Scientist: The target is soluble cytochrome b562 from Escherichia coli. The site is a mostly helical surface with an acidic patch and exposed methionines and leucines.

Target sequence: MAEELDESMQVLARNMSVLQSSMDKKELLEALDRMDDAVDESMKRLPESISPADEEGKNDYIKELQKLEKEIMLAKQKVLSGQLSDIPDSVNKMNKIRVEGHDKFR

Starting 72-residue minibinder: MSERERLLELVRALHREVKRKFAIQMEAVAEGSRRFAGDPEIQDALEEIAESIADESARKRAILIRAERELS

The predicted pose of the binder on its target:
């Protein structure tokens, strides 16, 4: 299962739940930092669906994680700016990327 | 320490530098956003700047993490 291959994806899911339920700036920033670290760790590993010799698959995987990293960074900027009402939109974007990547690289 | 290990340490240091620079840039953008909260044209510009900074930072970090994987 993808969850057994990628503890980092479980970290992402848990902290996205924090982003949807919290209005506390400190909690939001900590969740985003944990998600940022989880993406970095995910980039260091290859899912079982991608052969080590498959350069195109490896590049596609990195590109999907890069999209997620960017949205995490933009959400962090919103929190730092005090624009907490914009965070649900950020979570929607992140979740679309996460689900798409999970289905593509299971 | 081997040359490969030295290069790996350099790649990790560069990755930390990219993250550190991003944090500084985002704090500056957030300060600007608060200072000019009543100016929608400035808010739009700051959002565009944040988008550009986040995109560049994400691209650099992906390159460095790939390099780290290759050297590990």
């Amino acid at each position: 299962m993808a969850e057994e291959l990628d503890e980092s994806m479980q970290v992402l899911a848990r902290n996205m739940s924090v982003l949807q339920s919290s209005m506390d700036k400190k909690e939001l920033l900590e969740a985003l930092d944990r998600m940022d670290d989880a993406v970095d760790e995910s980039m260091k590993r290859l899912p079982e669906s991608i052969s080590p010799a498959d350069e195109e698959g490896k590049n596609d995987y990195i590109k999907e994680l890069q999209k997620l990293e960017k949205e995490i960074m933009l959400a962090k900027q919103k929190v730092l700016s005090g624009q907490l009402s914009d965070i649900p939109d950020s979570v929607n974007k992140m979740n679309k990327i996460r689900v798409e990547g999970h289905d593509k690289f299971r | 320490m081997s040359e490969r290990e030295r290069l790996l340490e350099l790649v990790r240091a560069l990755h930390r530098e990219v993250k550190r620079k991003f944090a500084i840039q985002m704090e500056a953008v957030a300060e600007g956003s608060r200072r000019f909260a009543g100016d929608p044209e400035i808010q739009d510009a700051l959002e565009e700047i944040a988008e550009s900074i986040a995109d560049e930072s994400a691209r650099k970090r992906a390159i460095l993490i790939r390099a780290e994987r290759e050297l590990s």

Colleague: All structures and outcomes here are computed predictions, with no binding measurements behind them. Each candidate mutates the incumbent, the best design so far, and only improvements carry forward.

Scientist: Binder R66, in helix 2, forms a salt bridge with target E55 and a hydrogen bond with N59. Is R66K likely to make the binder stickier?

Colleague: No, likely unchanged. Lysine only grazes those residues, suggesting that the links contribute little.

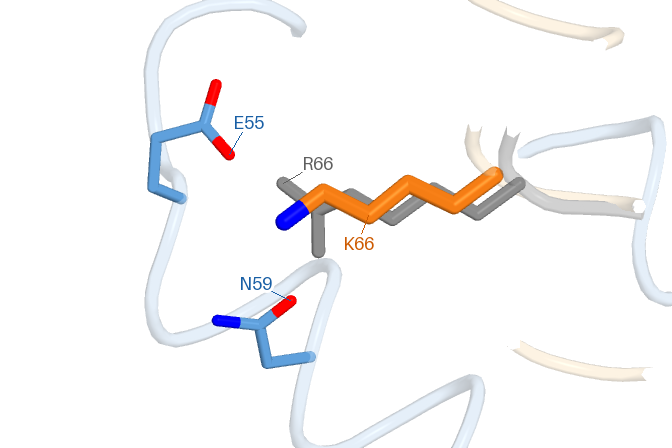
R66K, with the old side chain gray, the new one orange, and target E55 and N59 blue. In every panel, a dashed line is a polar contact in that particular model; the text counts only contacts that most of the models share.

Scientist: A58, in helix 2, rests against target E69 and K70. Is A58R an upgrade?

Colleague: No, a predicted sideways move. Arginine reaches target M73 but brings its positive charge near K70, and neighboring binder residues lose contacts. These effects may cancel.

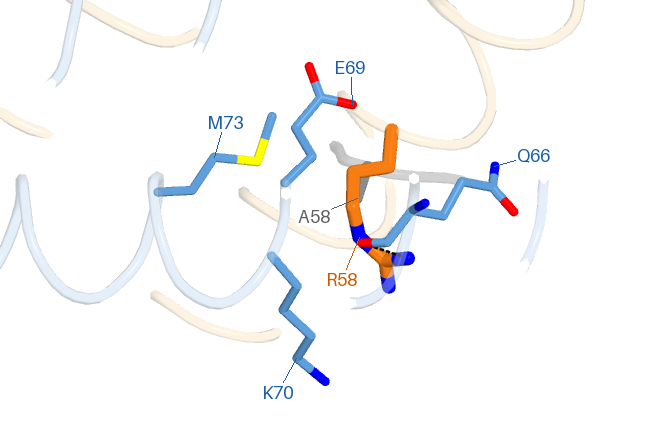
A58R with target Q66, E69, K70 and M73.

Scientist: K19, in helix 1, forms salt bridges with target D36, D37 and D40. Would the K19N candidate bind any differently?

Colleague: Yes, more weakly in the prediction. Asparagine makes no lasting target contact, probably because it is too short and lacks the charge these aspartates attract.

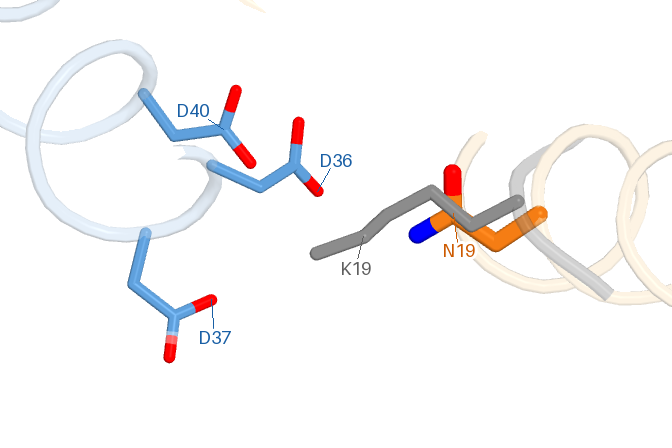
K19N with target D36, D37 and D40.

Scientist: R59, in helix 2, only brushes target Q66. Is R59H tolerated?

Colleague: Yes, with predicted affinity unchanged. Histidine is just as peripheral, so little seems to be at stake.

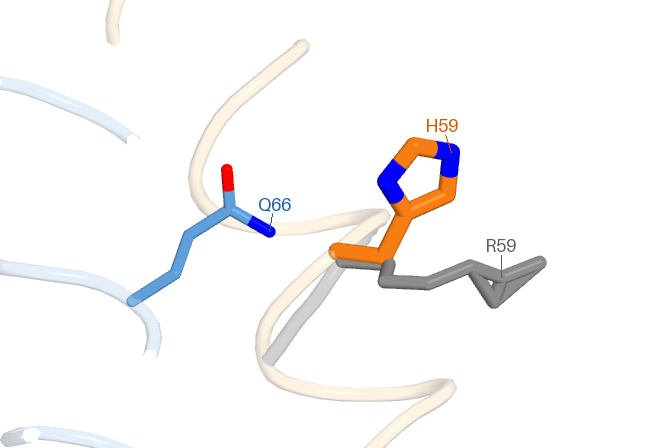
R59H with target Q66.

Scientist: A50, in helix 2, sits against target Q77. Should we consider A50S a downgrade?

Colleague: No, it is modelled as a lateral move. Serine scarcely meets target L74 and Q77, so the alanine contact appears dispensable.

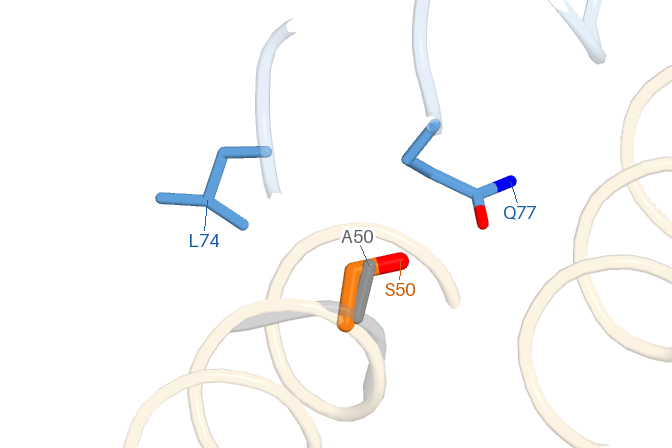
A50S with target L74 and Q77.

Scientist: S33, in helix 1, hydrogen-bonds to target Q83. Is S33A likely to make the binder stickier?

Colleague: No, likely unchanged. Alanine loses the bond and only skims target S81 and Q83. Competition from water may make that bond worth little.

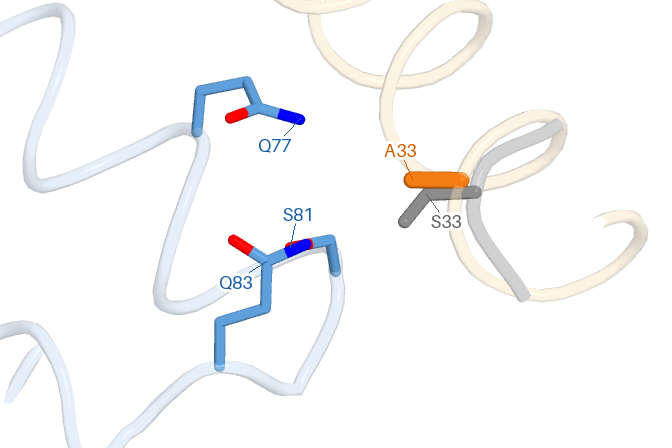
S33A with target Q77, S81 and Q83.

Scientist: Returning to K19, paired with the target's aspartates, is K19Y an upgrade?

Colleague: No, a predicted downgrade. Tyrosine hydrogen-bonds to target K76, but the salt bridges vanish. As with asparagine, losing the positive charge is the likely cost.

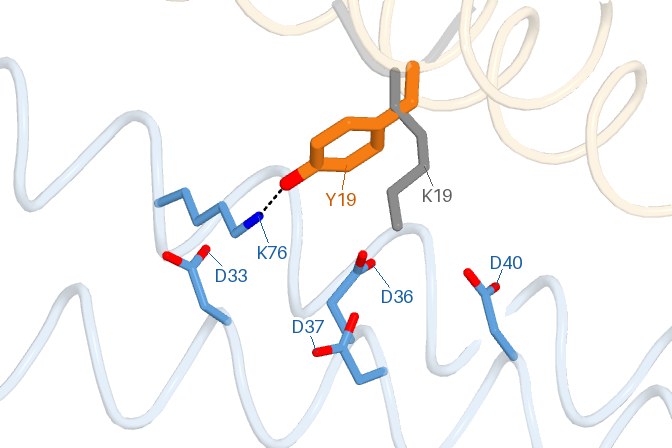
K19Y with target D36, D37, D40 and K76.

Scientist: E27, in helix 1, leans on target L80. Would E27H change binding?

Colleague: No, essentially no difference is predicted. Histidine keeps that contact, which apparently needs no negative charge. Binder K19 loses its bridge to target D36 but retains the others.

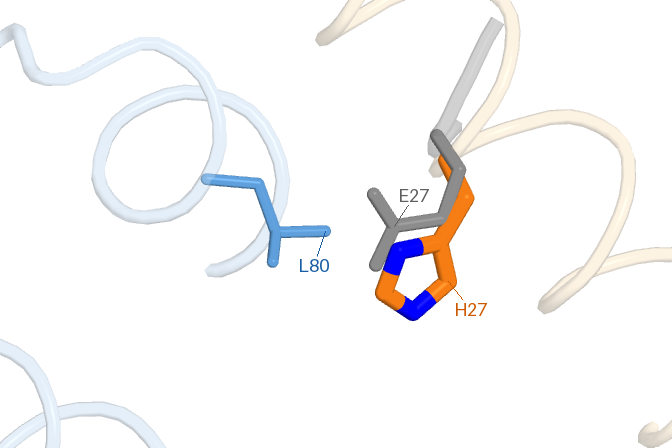
E27H with target L80.

Scientist: Back at A50, against target Q77, is A50I tolerated?

Colleague: Yes, with expected affinity unchanged. Isoleucine still meets Q77, while binder A54 and R61 lose contact with target M73. The extra bulk seems to bring no net benefit.

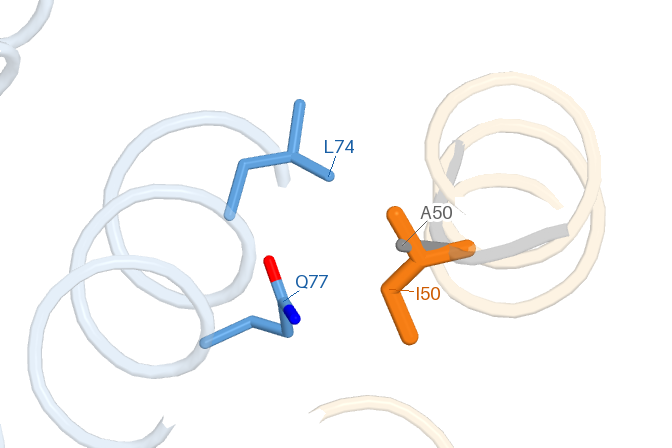
A50I with target L74 and Q77.

Scientist: I65, in helix 2, lies against target D40, M43 and K44. Should I65Y count as a downgrade?

Colleague: No, a computed lateral move. Tyrosine touches M43 and hydrogen-bonds to D40, and binder R69 gains a bond to the backbone of target R45. However, binder K19 loses its bridges to target D36 and D37, perhaps offsetting those gains.

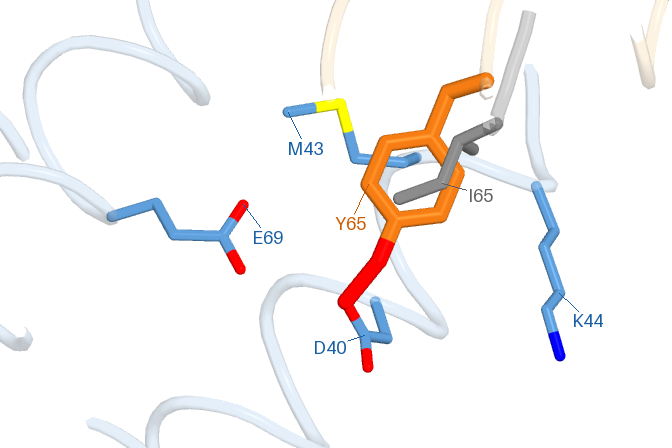
I65Y with target D40, M43, K44 and E69.

Scientist: Take that same isoleucine, against target D40, M43 and K44. Is I65A likely to make the binder stickier?

Colleague: Yes, likely stickier, and this candidate becomes the incumbent. Alanine keeps only the M43 contact, while binder R69 settles against target R45. A small side chain may let this end of the helix seat better than isoleucine or tyrosine allows.

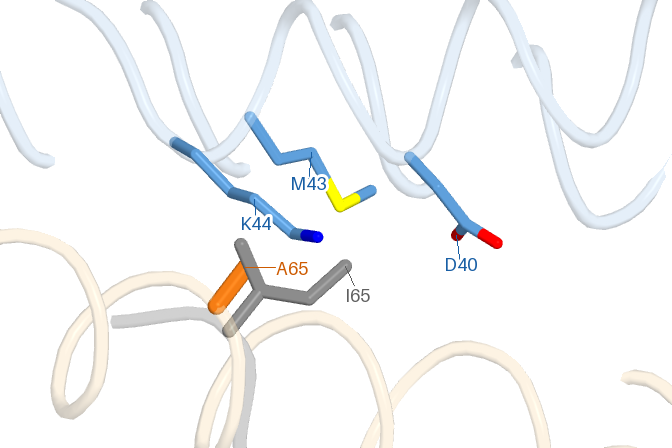
I65A with target D40, M43 and K44.

Scientist: Binder R59 still just brushes target Q66. Is R59L an upgrade over the new incumbent?

Colleague: No, a predicted sideways move. Leucine hardly reaches Q66 either, so its hydrophobic surface probably finds little to cover.

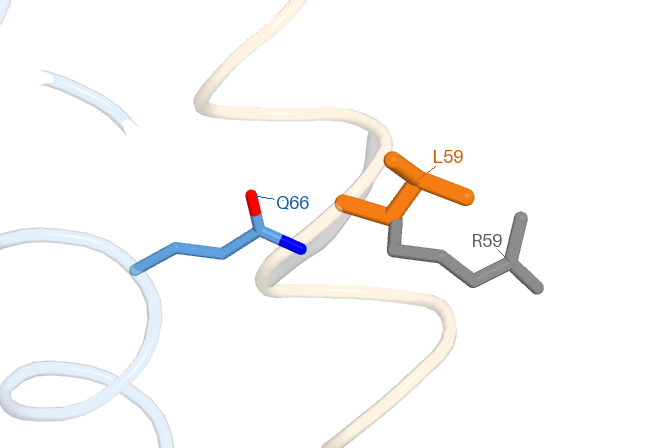
R59L with target Q66.

Scientist: A30, in helix 1, contacts target L80. Would the A30S candidate bind differently?

Colleague: No, essentially the same in the model. Serine keeps that contact and hydrogen-bonds to the backbone of target Q77, perhaps just repaying the cost of stripping water from its hydroxyl.

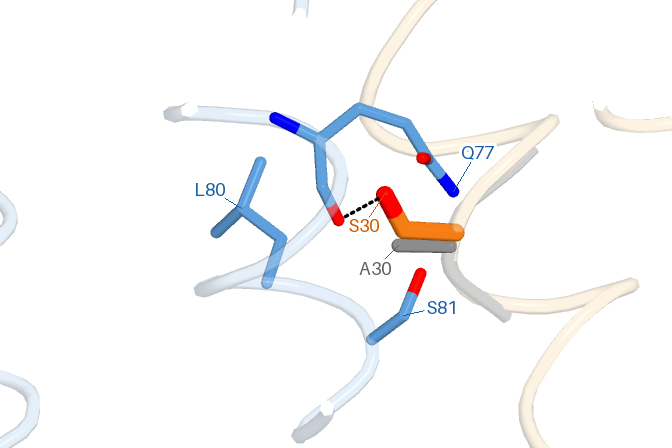
A30S with target Q77, L80 and S81.

Scientist: D55, in helix 2, lies against target K70 and forms a salt bridge with it. Is D55E tolerated?

Colleague: Yes, with predicted affinity unchanged. Glutamate preserves both interactions, presumably because the flexible lysine accommodates either length.

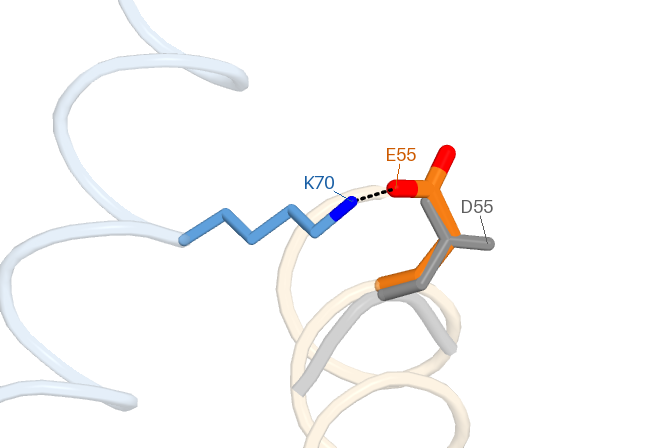
D55E with target K70.

Scientist: M26, in helix 1, rests on target Q77. Should we consider M26L a downgrade?

Colleague: No, a predicted upgrade, and it joins I65A in the incumbent. Leucine contacts target M73 instead, while binder F22 and R61 ease off that methionine. Binder A54 gains contact with target K70, and binder A58 with target Q66. Branched, nonpolar leucine against methionine may be a better match than the old pairing with polar glutamine.

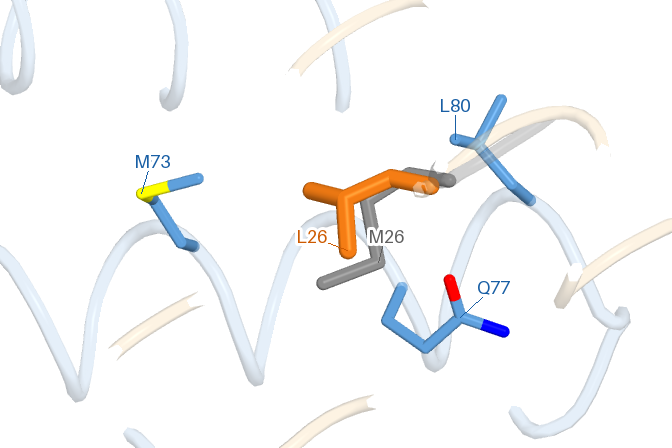
M26L with target M73, Q77 and L80.

Scientist: Binder K19 still pairs with target D36, D37 and D40. Is K19R likely to make the binder stickier?

Colleague: No, likely unchanged, so lysine stays. Arginine makes the same salt bridges, supporting the inference that positive charge is what matters here.

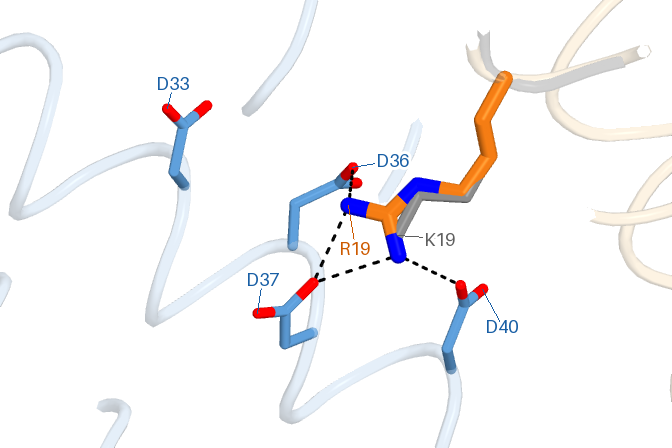
K19R with target D36, D37 and D40.

Scientist: F22, in helix 1, now only grazes target M73. Is F22T an upgrade?

Colleague: Yes, a predicted upgrade, and it carries forward. Threonine also just grazes M73, while binder H15 loses a hydrogen bond to target D40 and binder A58 loses contact with target E69. These contacts don't explain the gain.

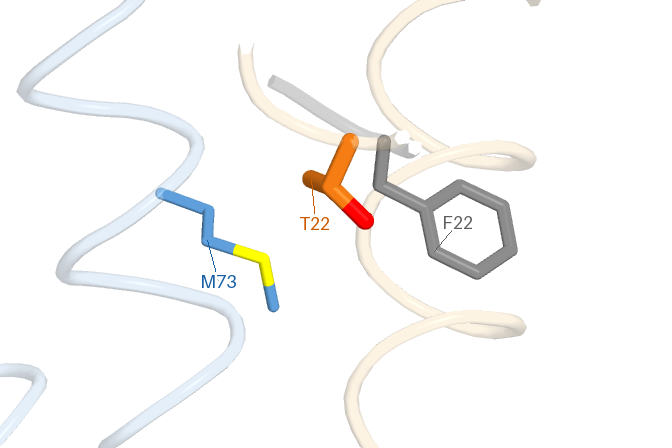
F22T with target M73.

Scientist: Which design is best overall?

Colleague: The one with the mutations I65A, M26L and F22T, which is predicted to bind far better than the start and has a confidently modelled interface.

Final sequence: MSERERLLELVRALHREVKRKTAIQLEAVAEGSRRFAGDPEIQDALEEIAESIADESARKRAILARAERELS

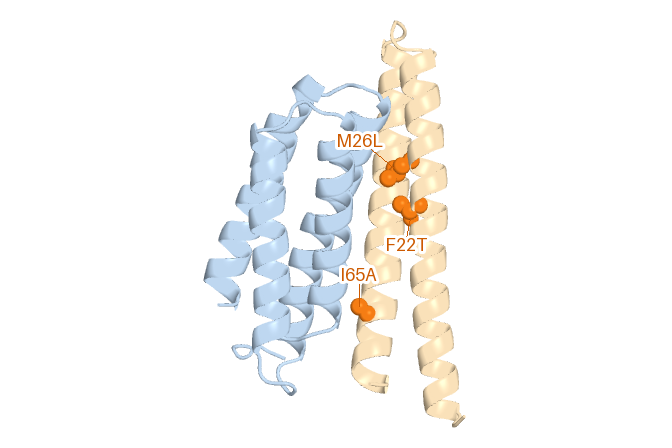
The final complex, with the target pale blue, the binder pale orange, and the side chains changed by F22T, M26L and I65A as orange spheres.

Scientist: What does this target want from a binder?

Colleague: The predictions favor a long, positive side chain at binder position 19, either lysine or arginine, facing target D36, D37 and D40. They favor small alanine at 65 against target M43 and leucine at 26 against target M73. With that leucine present, they prefer threonine to phenylalanine at 22.

Other charge pairs line the modelled interface: binder R61 with target D36, D40 and E69, binder E51 and D55 with target K70, and binder E68 with target K44. Binder A54 and A62 fit against the target's methionines. Of these positions only 55 is varied, and it stays acidic, so their importance is inferred from contacts alone.

The predictions argue against neutral residues at 19 and against keeping bulk at 65. They also give little reason to chase added contacts for their own sake, since neither a new hydrogen bond at 30 nor a larger side chain at 50 or 58 improves computed binding.